# Design review: an antibody Fv against an Aggregatibacter LysR family regulator

Target, a LysR family transcriptional regulator from Aggregatibacter (possibly a single domain): MSRMKNRFETLKIFCSLAETLQFKETANRLAVSPPVVTRTIAELEDYLGEPLFQRNTRQVRLTDFGEQFLPEAQALLAANAYLFLENNAKKMT

Starting Fv: VH: QVQLVQSGAEVKKPGASVKVSCKASGYTFTIRQMHWVRQAPGQRLEWMGWIVPYSGRTKYSQKFQGRVTITRDTSASTAYMELSSLRSEDTAVYYCAGATLSIFLLLVIVYWGQGTLVTVSS VL: DIQMTQSPSTLSASVGDRVTITCRASQSISSFLAWYQQKPGKAPKLLIYDYNRLQSGVPSRFSGSGSGTEFTLTISSLQPDDFATYYCQQAFSTPWTFGQGTKVEIK

Predicted complex (target, then binder):
Amino acid sequence: MSRMKNRFETLKIFCSLAETLQFKETANRLAVSPPVVTRTIAELEDYLGEPLFQRNTRQVRLTDFGEQFLPEAQALLAANAYLFLENNAKKMT
Amino acid sequence: QVQLVQSGAEVKKPGASVKVSCKASGYTFTIRQMHWVRQAPGQRLEWMGWIVPYSGRTKYSQKFQGRVTITRDTSASTAYMELSSLRSEDTAVYYCAGATLSIFLLLVIVYWGQGTLVTVSS
Amino acid sequence: DIQMTQSPSTLSASVGDRVTITCRASQSISSFLAWYQQKPGKAPKLLIYDYNRLQSGVPSRFSGSGSGTEFTLTISSLQPDDFATYYCQQAFSTPWTFGQGTKVEIK
């Protein structure tokens, strides 16, 4: 079972990649490296038990499962924005 | 409103098989893991496995590997759990349980069926 | 497999009492701990997830604490509806495993 460390960041990466359909652009927007984007998506897919993106081509596309998951991910991201800011400000980090 | 409605109680002899159904309503069936958990009388809950209804991908507890088969019919929004080579110690209430993502991106079992009593007696 | 051990197995308490139930994991499970309430003949009901997050609709008298290998469920002022059996569950790795339960009884 995958252990997602940065749950809010994972949602941000997924939703951004679903919009850009480009690993490099997503990495640039979120100020992370492309390997971080790839690894984060792979961990989310393992956690959910389904691929979210097609991996067999140079073109990135959502799978049908990814299309169904996207609105839920967007809702979770929106719901977490306020709570994440408050809770992370209180963390020892 | 989410509902998980299971098939009725069953009485089986040792060596037989049982197949329990779980009909889901009130949520998106295809993208949420459906888990199966059992509870023998007076005992703790025991996880058996899960299915992702979209693809039919499964994961089973090693204890039940080879005896349990979890399937689904997406057109009927129904999951099934079949347990073969039944023994008396398989007497338990069997639950289907729907996982959802919490607001912190954790898969959490929130929705439970009413349970199906399976009695295995000689 | 990760073993979950609860203590006590049975607890007698009165309405208004503060009740504490402990759950110990055989190895670190980080924060991936849930608590369930179960009444006779009923399915379990989720109370707490991610060790200290209260599920929607659960009264605020329930709280969770701990980390790593030791976790605690607390009921700050026991109510008549709270007499039940409580289970902890780890969701860190499959197979997901449950504690043996703690029965909270009147008196």

The target site combined helical residues, including Arg7, Leu11, Tyr47, Leu48, Phe65, Phe69, Glu72 and Leu76, with two loop stretches, one at the N-terminus and one from Gly49 to Pro51. Numbering is sequential along each chain, not by an antibody scheme.

Every structure and every verdict on binding here came from computed prediction, not measurement. Each step was made on the best design so far, called the working design, and compared with it. The starting Fv had no reliably modelled binding position.

## Step 1. Heavy-chain 101

Changing heavy-chain leucine 101 to arginine, in CDR-H3, weakened predicted affinity. Neither version could be placed confidently on the target, so contacts offered no explanation. Leucine stayed.

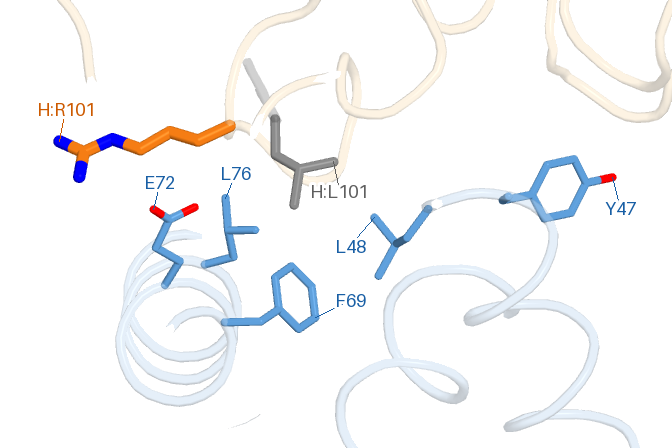
Heavy-chain leucine 101 to arginine near target Leu48, Phe69 and Glu72, with the old side chain gray, the new one orange and target residues blue. The close-ups each come from a single predicted structure, whose polar contacts are dashed; a bond that most other predictions lack is treated as absent in the text.

## Step 2. Light-chain 93

With the working design as the baseline, light-chain serine 93 to threonine left predicted affinity about level. The new CDR-L3 threonine found no consistent contact with the target and was not kept.

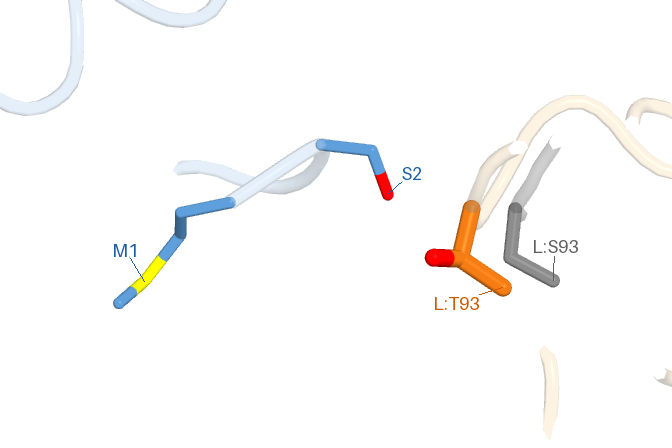
Light-chain serine 93 to threonine, with target Met1 and Ser2.

## Step 3. Heavy-chain 52

The form carrying heavy-chain valine 52 to threonine was predicted to perform better than the working design, and replaced it. The Fv now had a defined pose, in which this CDR-H2 threonine packed against target Gly49 and Glu50 and hydrogen-bonded to Glu50. Threonine is close to valine in shape but swaps a methyl for a hydroxyl, which probably suited the acidic loop.

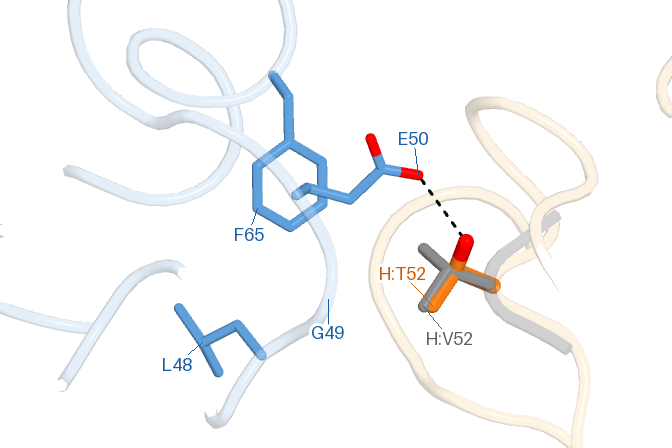
Heavy-chain valine 52 to threonine beside target Gly49 and Glu50.

## Step 4. Heavy-chain 102 and 105, light-chain 32

When heavy-chain serine 102 to aspartate, heavy-chain leucine 105 to phenylalanine and light-chain phenylalanine 32 to lysine were applied, predicted binding stayed about the same. Heavy-chain Leu105 had packed against target Arg7, Thr10, Leu11 and Leu44, whereas phenylalanine only grazed Arg7 and Tyr47. The light-chain lysine replaced packing on target Arg7 with a nearby like charge, and heavy-chain 102 remained marginal. These apparent losses did not explain the tie. Nothing was kept.

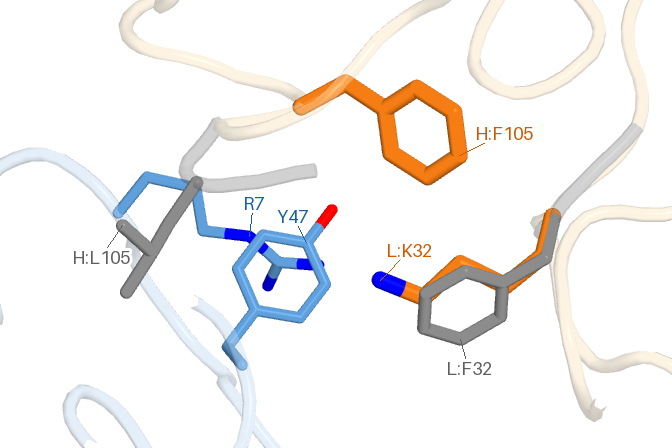
Heavy-chain leucine 105 to phenylalanine and light-chain phenylalanine 32 to lysine near target Arg7 and Tyr47, with the old binder laid onto the new pose.

## Step 5. Heavy-chain 55 and 102, light-chain 50

Setting heavy-chain serine 55 to asparagine, heavy-chain serine 102 to glutamine and light-chain aspartate 50 to leucine against the working design gave the working design a large predicted advantage. The variant could no longer be placed reliably. Heavy-chain Ser55 had hydrogen-bonded to target Glu50, and light-chain Asp50, in CDR-L2, had formed a salt bridge with target Arg7, which leucine cannot do. Disturbing either polar anchor could have been responsible.

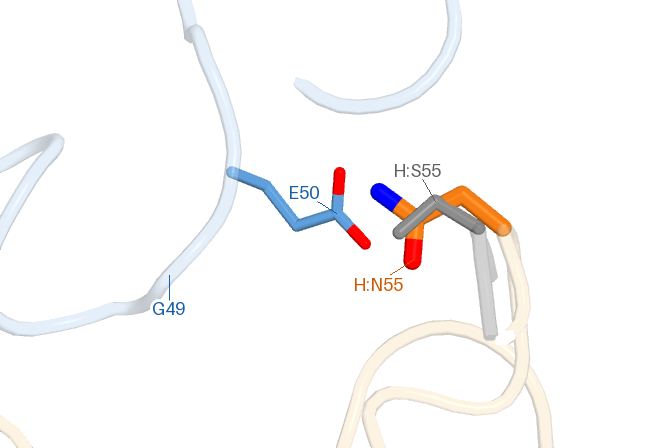
Heavy-chain serine 55 to asparagine near target Gly49 and Glu50, with the variant laid onto the earlier pose.

## Step 6. Heavy-chain 104

As a result of heavy-chain phenylalanine 104 to arginine, predicted affinity was neither gained nor lost. Packing on target Met4 disappeared and a positive charge arrived near target Arg7, but the backbone hydrogen bond to Arg7 survived. That bond needs no particular side chain, which may explain the tolerance. The working design stood.

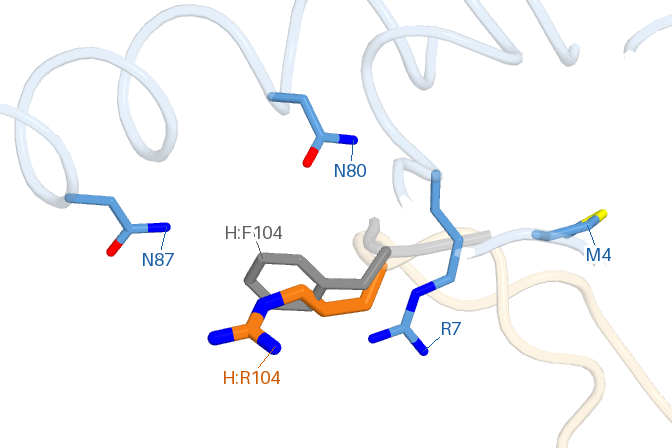
Heavy-chain phenylalanine 104 to arginine, with target Met4, Arg7 and Asn80.

## Step 7. Heavy-chain 33, 54 and 105

Changing heavy-chain glutamine 33 to aspartate, tyrosine 54 to threonine and leucine 105 to glycine sharply weakened predicted affinity, and the variant was dropped. No dependable pose remained. Heavy-chain Gln33, in CDR-H1, had hydrogen-bonded to the backbone of target Tyr47 and Leu48, and heavy-chain Tyr54 had packed against target Glu50, Asp64 and Phe65. Aspartate lacks glutamine's donor group, and the other changes stripped away packing surface, so the blame could not be divided.

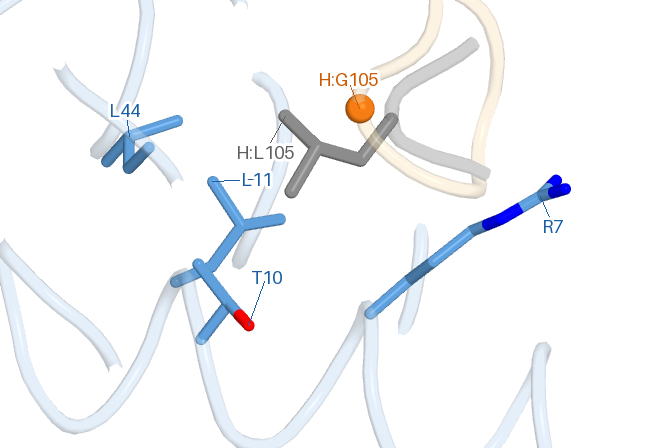
Heavy-chain leucine 105 to glycine near target Arg7, Thr10, Leu11 and Leu44, with the variant laid onto the earlier pose.

## Step 8. Heavy-chain 104 and 105, light-chain 93

Relative to the working design, heavy-chain phenylalanine 104 to arginine, heavy-chain leucine 105 to phenylalanine and light-chain serine 93 to glycine raised predicted affinity. All three were carried forward. Heavy-chain Phe105 now packed against target Arg7, Phe8, Leu11 and Leu76, and heavy-chain Leu106 gained packing on Arg7. The new arginine only brushed target Arg7, and the glycine made no stable contact. The ring plausibly suited this largely hydrophobic patch, although step 4 suggested that its fit depended on the surrounding residues.

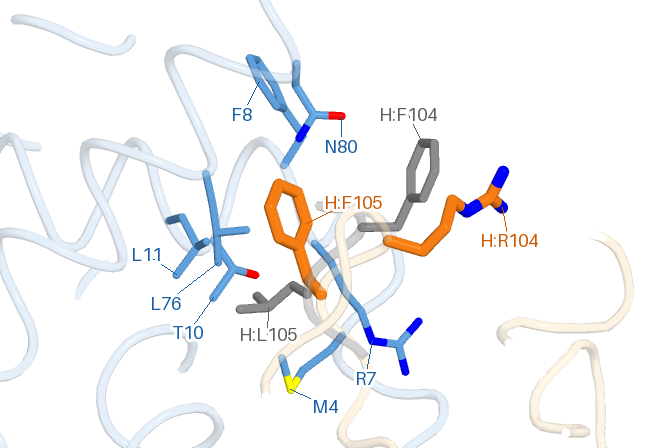
Heavy-chain leucine 105 to phenylalanine and phenylalanine 104 to arginine, with target Arg7, Phe8, Leu11 and Leu76.

## Step 9. Heavy-chain 103, light-chain 52

The form with heavy-chain isoleucine 103 to asparagine and light-chain asparagine 52 to serine was predicted to outperform the working design, and took its place. Isoleucine had packed on target Ala79 and made a backbone hydrogen bond to Asn80, while its replacement only skimmed Leu76 and Asn80. Light-chain 52 had no lasting contact either way. Any benefit seemed indirect: heavy-chain Trp50, Arg57 and Phe105 gained packing on target Gly49, Pro51 and Met4 respectively, while CDR-H1 lost contacts with target Phe65 and Gln68.

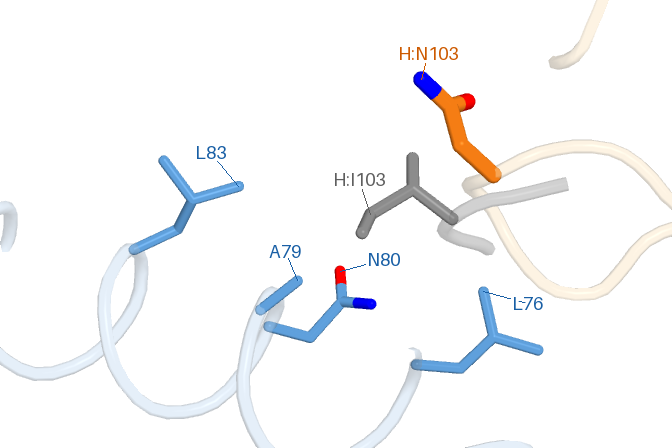
Heavy-chain isoleucine 103 to asparagine beside target Leu76, Ala79 and Asn80.

## Step 10. Heavy-chain 55, 101 and 104

When heavy-chain serine 55 to aspartate, leucine 101 to glycine and arginine 104 to lysine were applied, predicted binding weakened greatly, and all were discarded. The pose became uncertain. Aspartate would bring a negative charge to target Glu50 where serine had hydrogen-bonded, and glycine could not reproduce leucine's packing on target Phe69 and Glu72. Even the conservative lysine might have cost arginine's hydrogen bond to target Asn80.

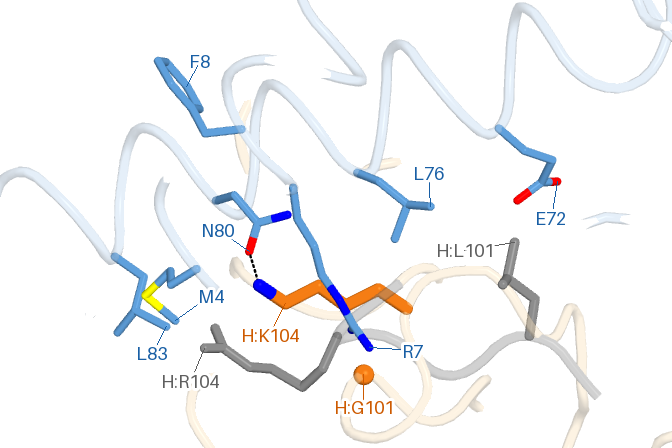
Heavy-chain arginine 104 to lysine and leucine 101 to glycine, with target Arg7, Glu72, Leu76 and Asn80.

## Step 11. Heavy-chain 32, light-chain 51

Comparing heavy-chain arginine 32 to tyrosine plus light-chain tyrosine 51 to alanine with the working design gave the predicted advantage to the working design. The CDR-H1 arginine had formed a salt bridge with target Glu72, which tyrosine scarcely reached. Light-chain 51 made no steady contact in either form. The packing gained in step 9 also disappeared, and new contacts with target Gln68 and Leu76 apparently did not compensate.

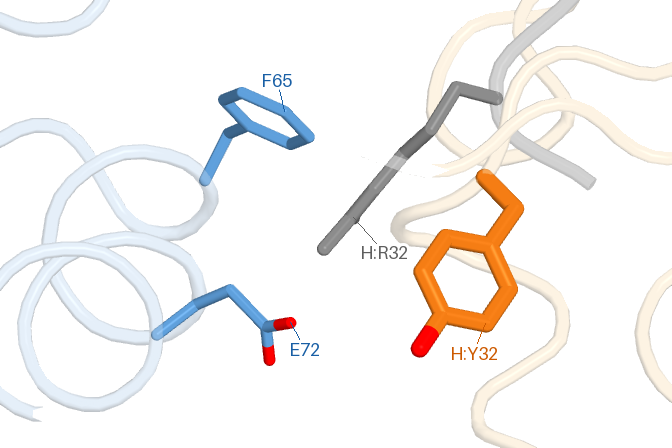
Heavy-chain arginine 32 to tyrosine, with target Phe65 and Glu72.

## Step 12. Heavy-chain 54, 103 and 104

As a result of heavy-chain tyrosine 54 to serine, asparagine 103 to serine and arginine 104 to glycine, predicted affinity fell, so none was kept. Heavy-chain Ser54 still touched target Phe65 but traded packing on Glu50 for a backbone hydrogen bond, and position 103 stayed peripheral. Glycine retained the backbone bond to target Arg7 but lost the bond to Asn80. The pose shifted, and heavy-chain Phe105 left target Leu44 and Phe69, suggesting that the larger side chains had helped seat the loops.

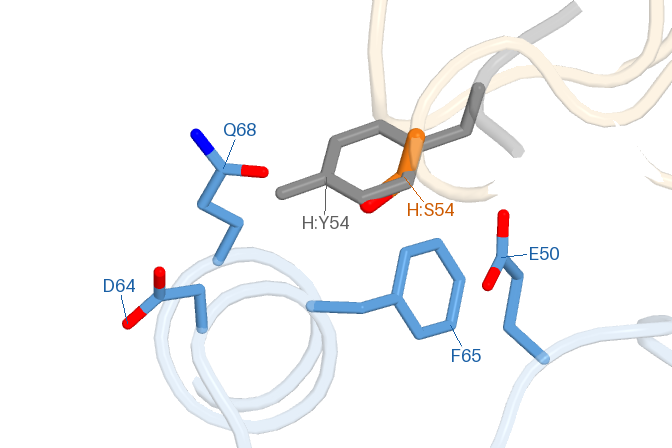
Heavy-chain tyrosine 54 to serine near target Glu50, Asp64 and Phe65.

## Step 13. Heavy-chain 105 and 107, light-chain 53

Changing heavy-chain phenylalanine 105 to glycine, heavy-chain leucine 107 to asparagine and light-chain arginine 53 to phenylalanine severely weakened predicted affinity, and the set was rejected. Heavy-chain Phe105 had packed against target Met4, Arg7, Leu11, Leu44, Phe69 and Leu76, whereas glycine merely grazed Arg7. Heavy-chain Asn107 still packed on and hydrogen-bonded to target Tyr47, and light-chain 53 remained without a stable contact. Emptying the hydrophobic patch was the likeliest cause, though it was not tested alone.

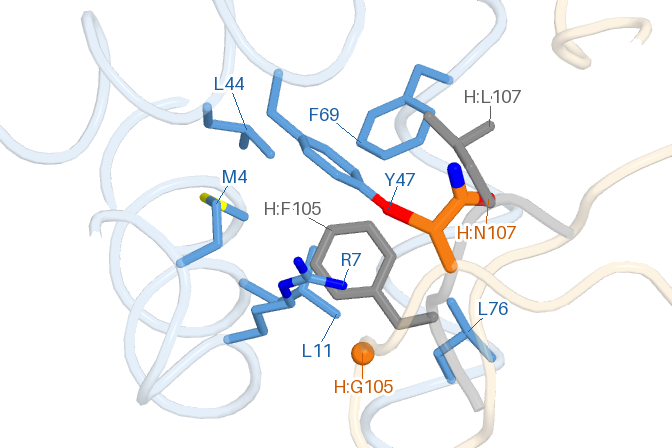
Heavy-chain phenylalanine 105 to glycine and leucine 107 to asparagine, with target Arg7, Leu11, Tyr47, Phe69 and Leu76.

## Step 14. Heavy-chain 32

With the working design as the baseline, heavy-chain arginine 32 to tyrosine alone lowered predicted affinity and was not kept. A hydrogen bond to target Glu72 replaced the salt bridge. Heavy-chain Arg57 exchanged packing on target Pro51 for a bond to the Gly49 backbone, and heavy-chain Phe105 lost target Leu44 and Phe69. In this setting, tyrosine seemed to give up a charge pair without finding equivalent packing.

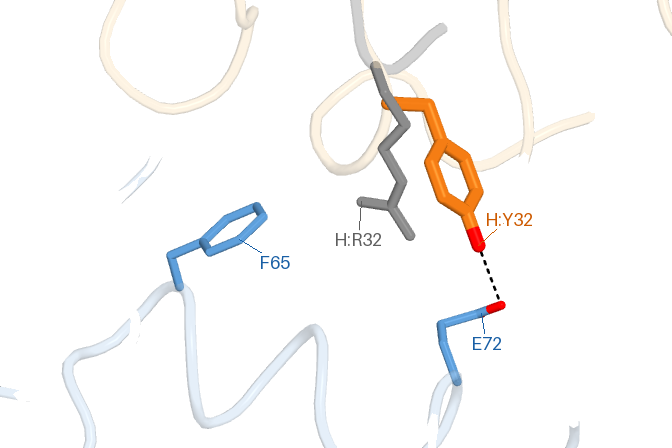
Heavy-chain arginine 32 to tyrosine beside target Phe65 and Glu72.

## Step 15. Heavy-chain 57, 101 and 104

The form with heavy-chain arginine 57 to asparagine, leucine 101 to threonine and arginine 104 to glycine was predicted to perform worse than the working design, which stayed. Asparagine hydrogen-bonded to the backbone of target Gly49 instead of packing on Pro51. Threonine bonded to target Glu72 but gave up packing on Phe69. Glycine lost the bonds to target Arg7 and Asn80, and light-chain Ser31 lost its bond to Arg7 too. The CDR-H3 losses may have outweighed the new polar contacts.

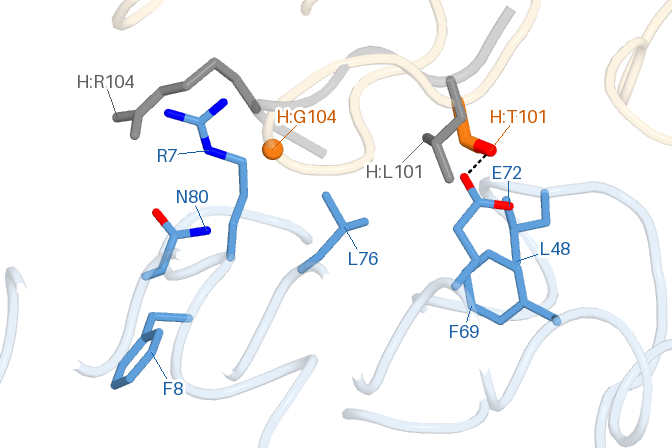
Heavy-chain leucine 101 to threonine and arginine 104 to glycine, with target Arg7, Phe69, Glu72 and Asn80.

## Step 16. Heavy-chain 102 and 106

When heavy-chain serine 102 to valine and leucine 106 to phenylalanine were applied, predicted binding weakened, and both were dropped. Valine, like serine, hardly touched target Leu76. Leucine had packed against target Arg7, whereas phenylalanine only brushed Arg7 and Tyr47. The rigid ring may have fitted less well there, despite added packing elsewhere on target Gln68 and Leu76.

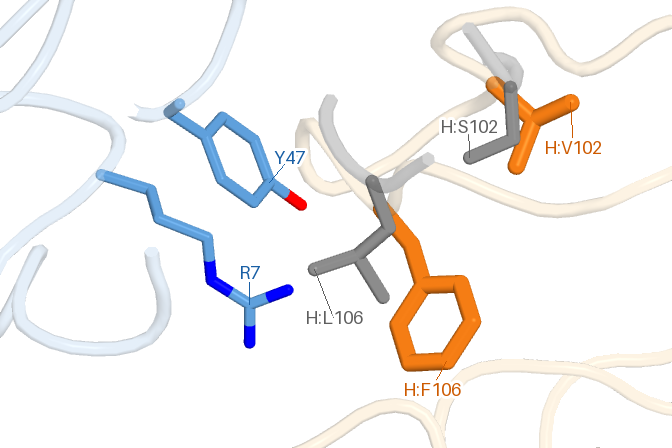
Heavy-chain leucine 106 to phenylalanine and serine 102 to valine, with target Arg7 and Tyr47.

## Step 17. Heavy-chain 32 and 57, light-chain 51

Setting heavy-chain arginine 32 to tyrosine, heavy-chain arginine 57 to asparagine and light-chain tyrosine 51 to alanine against the working design gave the variant the predicted advantage. All three were adopted. In place of the salt bridge, heavy-chain Tyr32 packed against target Phe65 and Phe69. Heavy-chain Asn57 bonded to the target Gly49 backbone, heavy-chain Leu101 reached target Leu76, and the alanine made no regular contact.

Only Asn57 distinguished this variant from that of step 11, so it made the difference in this background, perhaps by letting the tyrosine settle against the aromatic residues. It had not been enough in step 15.

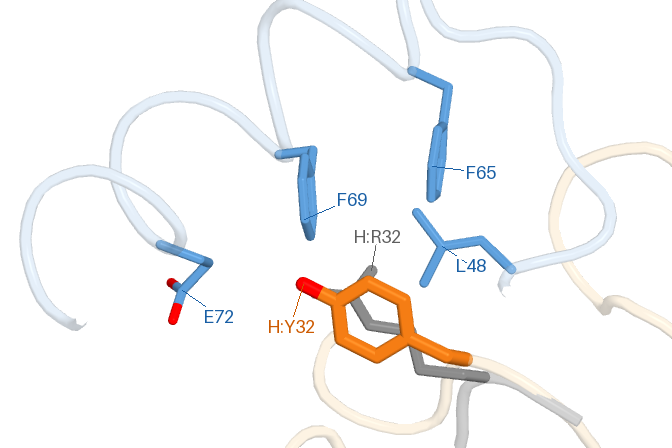
Heavy-chain arginine 32 to tyrosine, with target Leu48, Phe65, Phe69 and Glu72.

## Step 18. Light-chain 30 and 91

As a result of light-chain serine 30 to aspartate and alanine 91 to asparagine, predicted affinity rose, and both were kept. The CDR-L1 aspartate came just within reach of target Lys5, where serine had made no steady contact, while position 91 lost a faint touch on target Met1. Charge attraction may have helped, but such sparse contacts did not explain the gain.

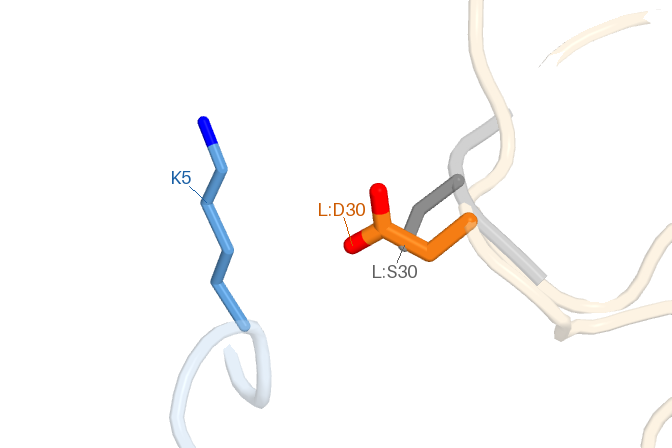
Light-chain serine 30 to aspartate near target Lys5.

## The resulting design

The design from step 18 was the best overall, with a confidently modelled interface and far better predicted binding than the start. It carried heavy-chain Tyr32, Thr52, Asn57, Asn103, Arg104 and Phe105, and light-chain Asp30, Ala51, Ser52, Asn91 and Gly93.

Final Fv: VH: QVQLVQSGAEVKKPGASVKVSCKASGYTFTIYQMHWVRQAPGQRLEWMGWITPYSGNTKYSQKFQGRVTITRDTSASTAYMELSSLRSEDTAVYYCAGATLSNRFLLVIVYWGQGTLVTVSS VL: DIQMTQSPSTLSASVGDRVTITCRASQSIDSFLAWYQQKPGKAPKLLIYDASRLQSGVPSRFSGSGSGTEFTLTISSLQPDDFATYYCQQNFGTPWTFGQGTKVEIK

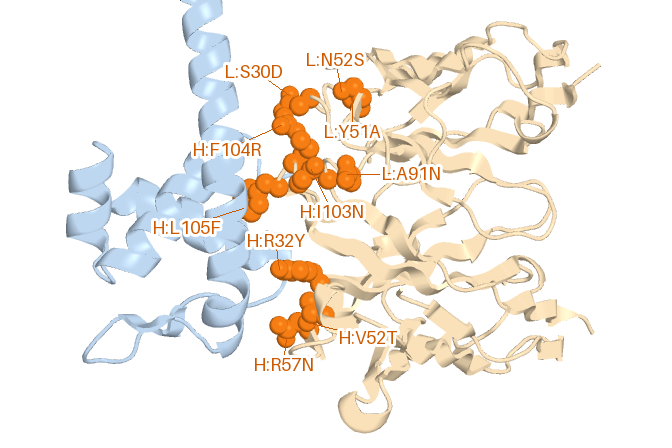
The whole final complex, with the target pale blue, the binder pale orange and side chains that differ from the start as orange spheres.

## What this target wants from a binder

On the helical surface, the predictions favored hydrophobic bulk. Heavy-chain Phe105 covered target Met4, Arg7, Thr10, Leu11, Phe69 and Leu76, supported by heavy-chain Leu101 on Phe69 and Leu76 and heavy-chain Leu107 on Tyr47. Heavy-chain Tyr32 suited target Leu48, Phe65 and Phe69, but paid off only alongside Asn57.

From target Tyr47 to Glu50, they favored neutral hydrogen-bonding side chains: heavy-chain Thr52 and Ser55 for Glu50, and Gln33 and Asn57 for the backbone, with Trp50 and Tyr54 packing alongside. Thr52 was the one change that improved predicted binding by itself.

Around target Arg7, the favored design supplied a salt bridge from light-chain Asp50, a hydrogen bond from light-chain Ser31, packing from light-chain Phe32 and heavy-chain Leu106, and a backbone bond from heavy-chain 104, where positive charge was tolerated.

The predictions disfavored variants with glycine at heavy-chain 101, 104 or 105, a smaller residue at heavy-chain 54, aspartate at heavy-chain 33 or 55, or leucine in place of light-chain Asp50. These warnings all came from combined changes, so they applied more firmly to the combinations than to any single position.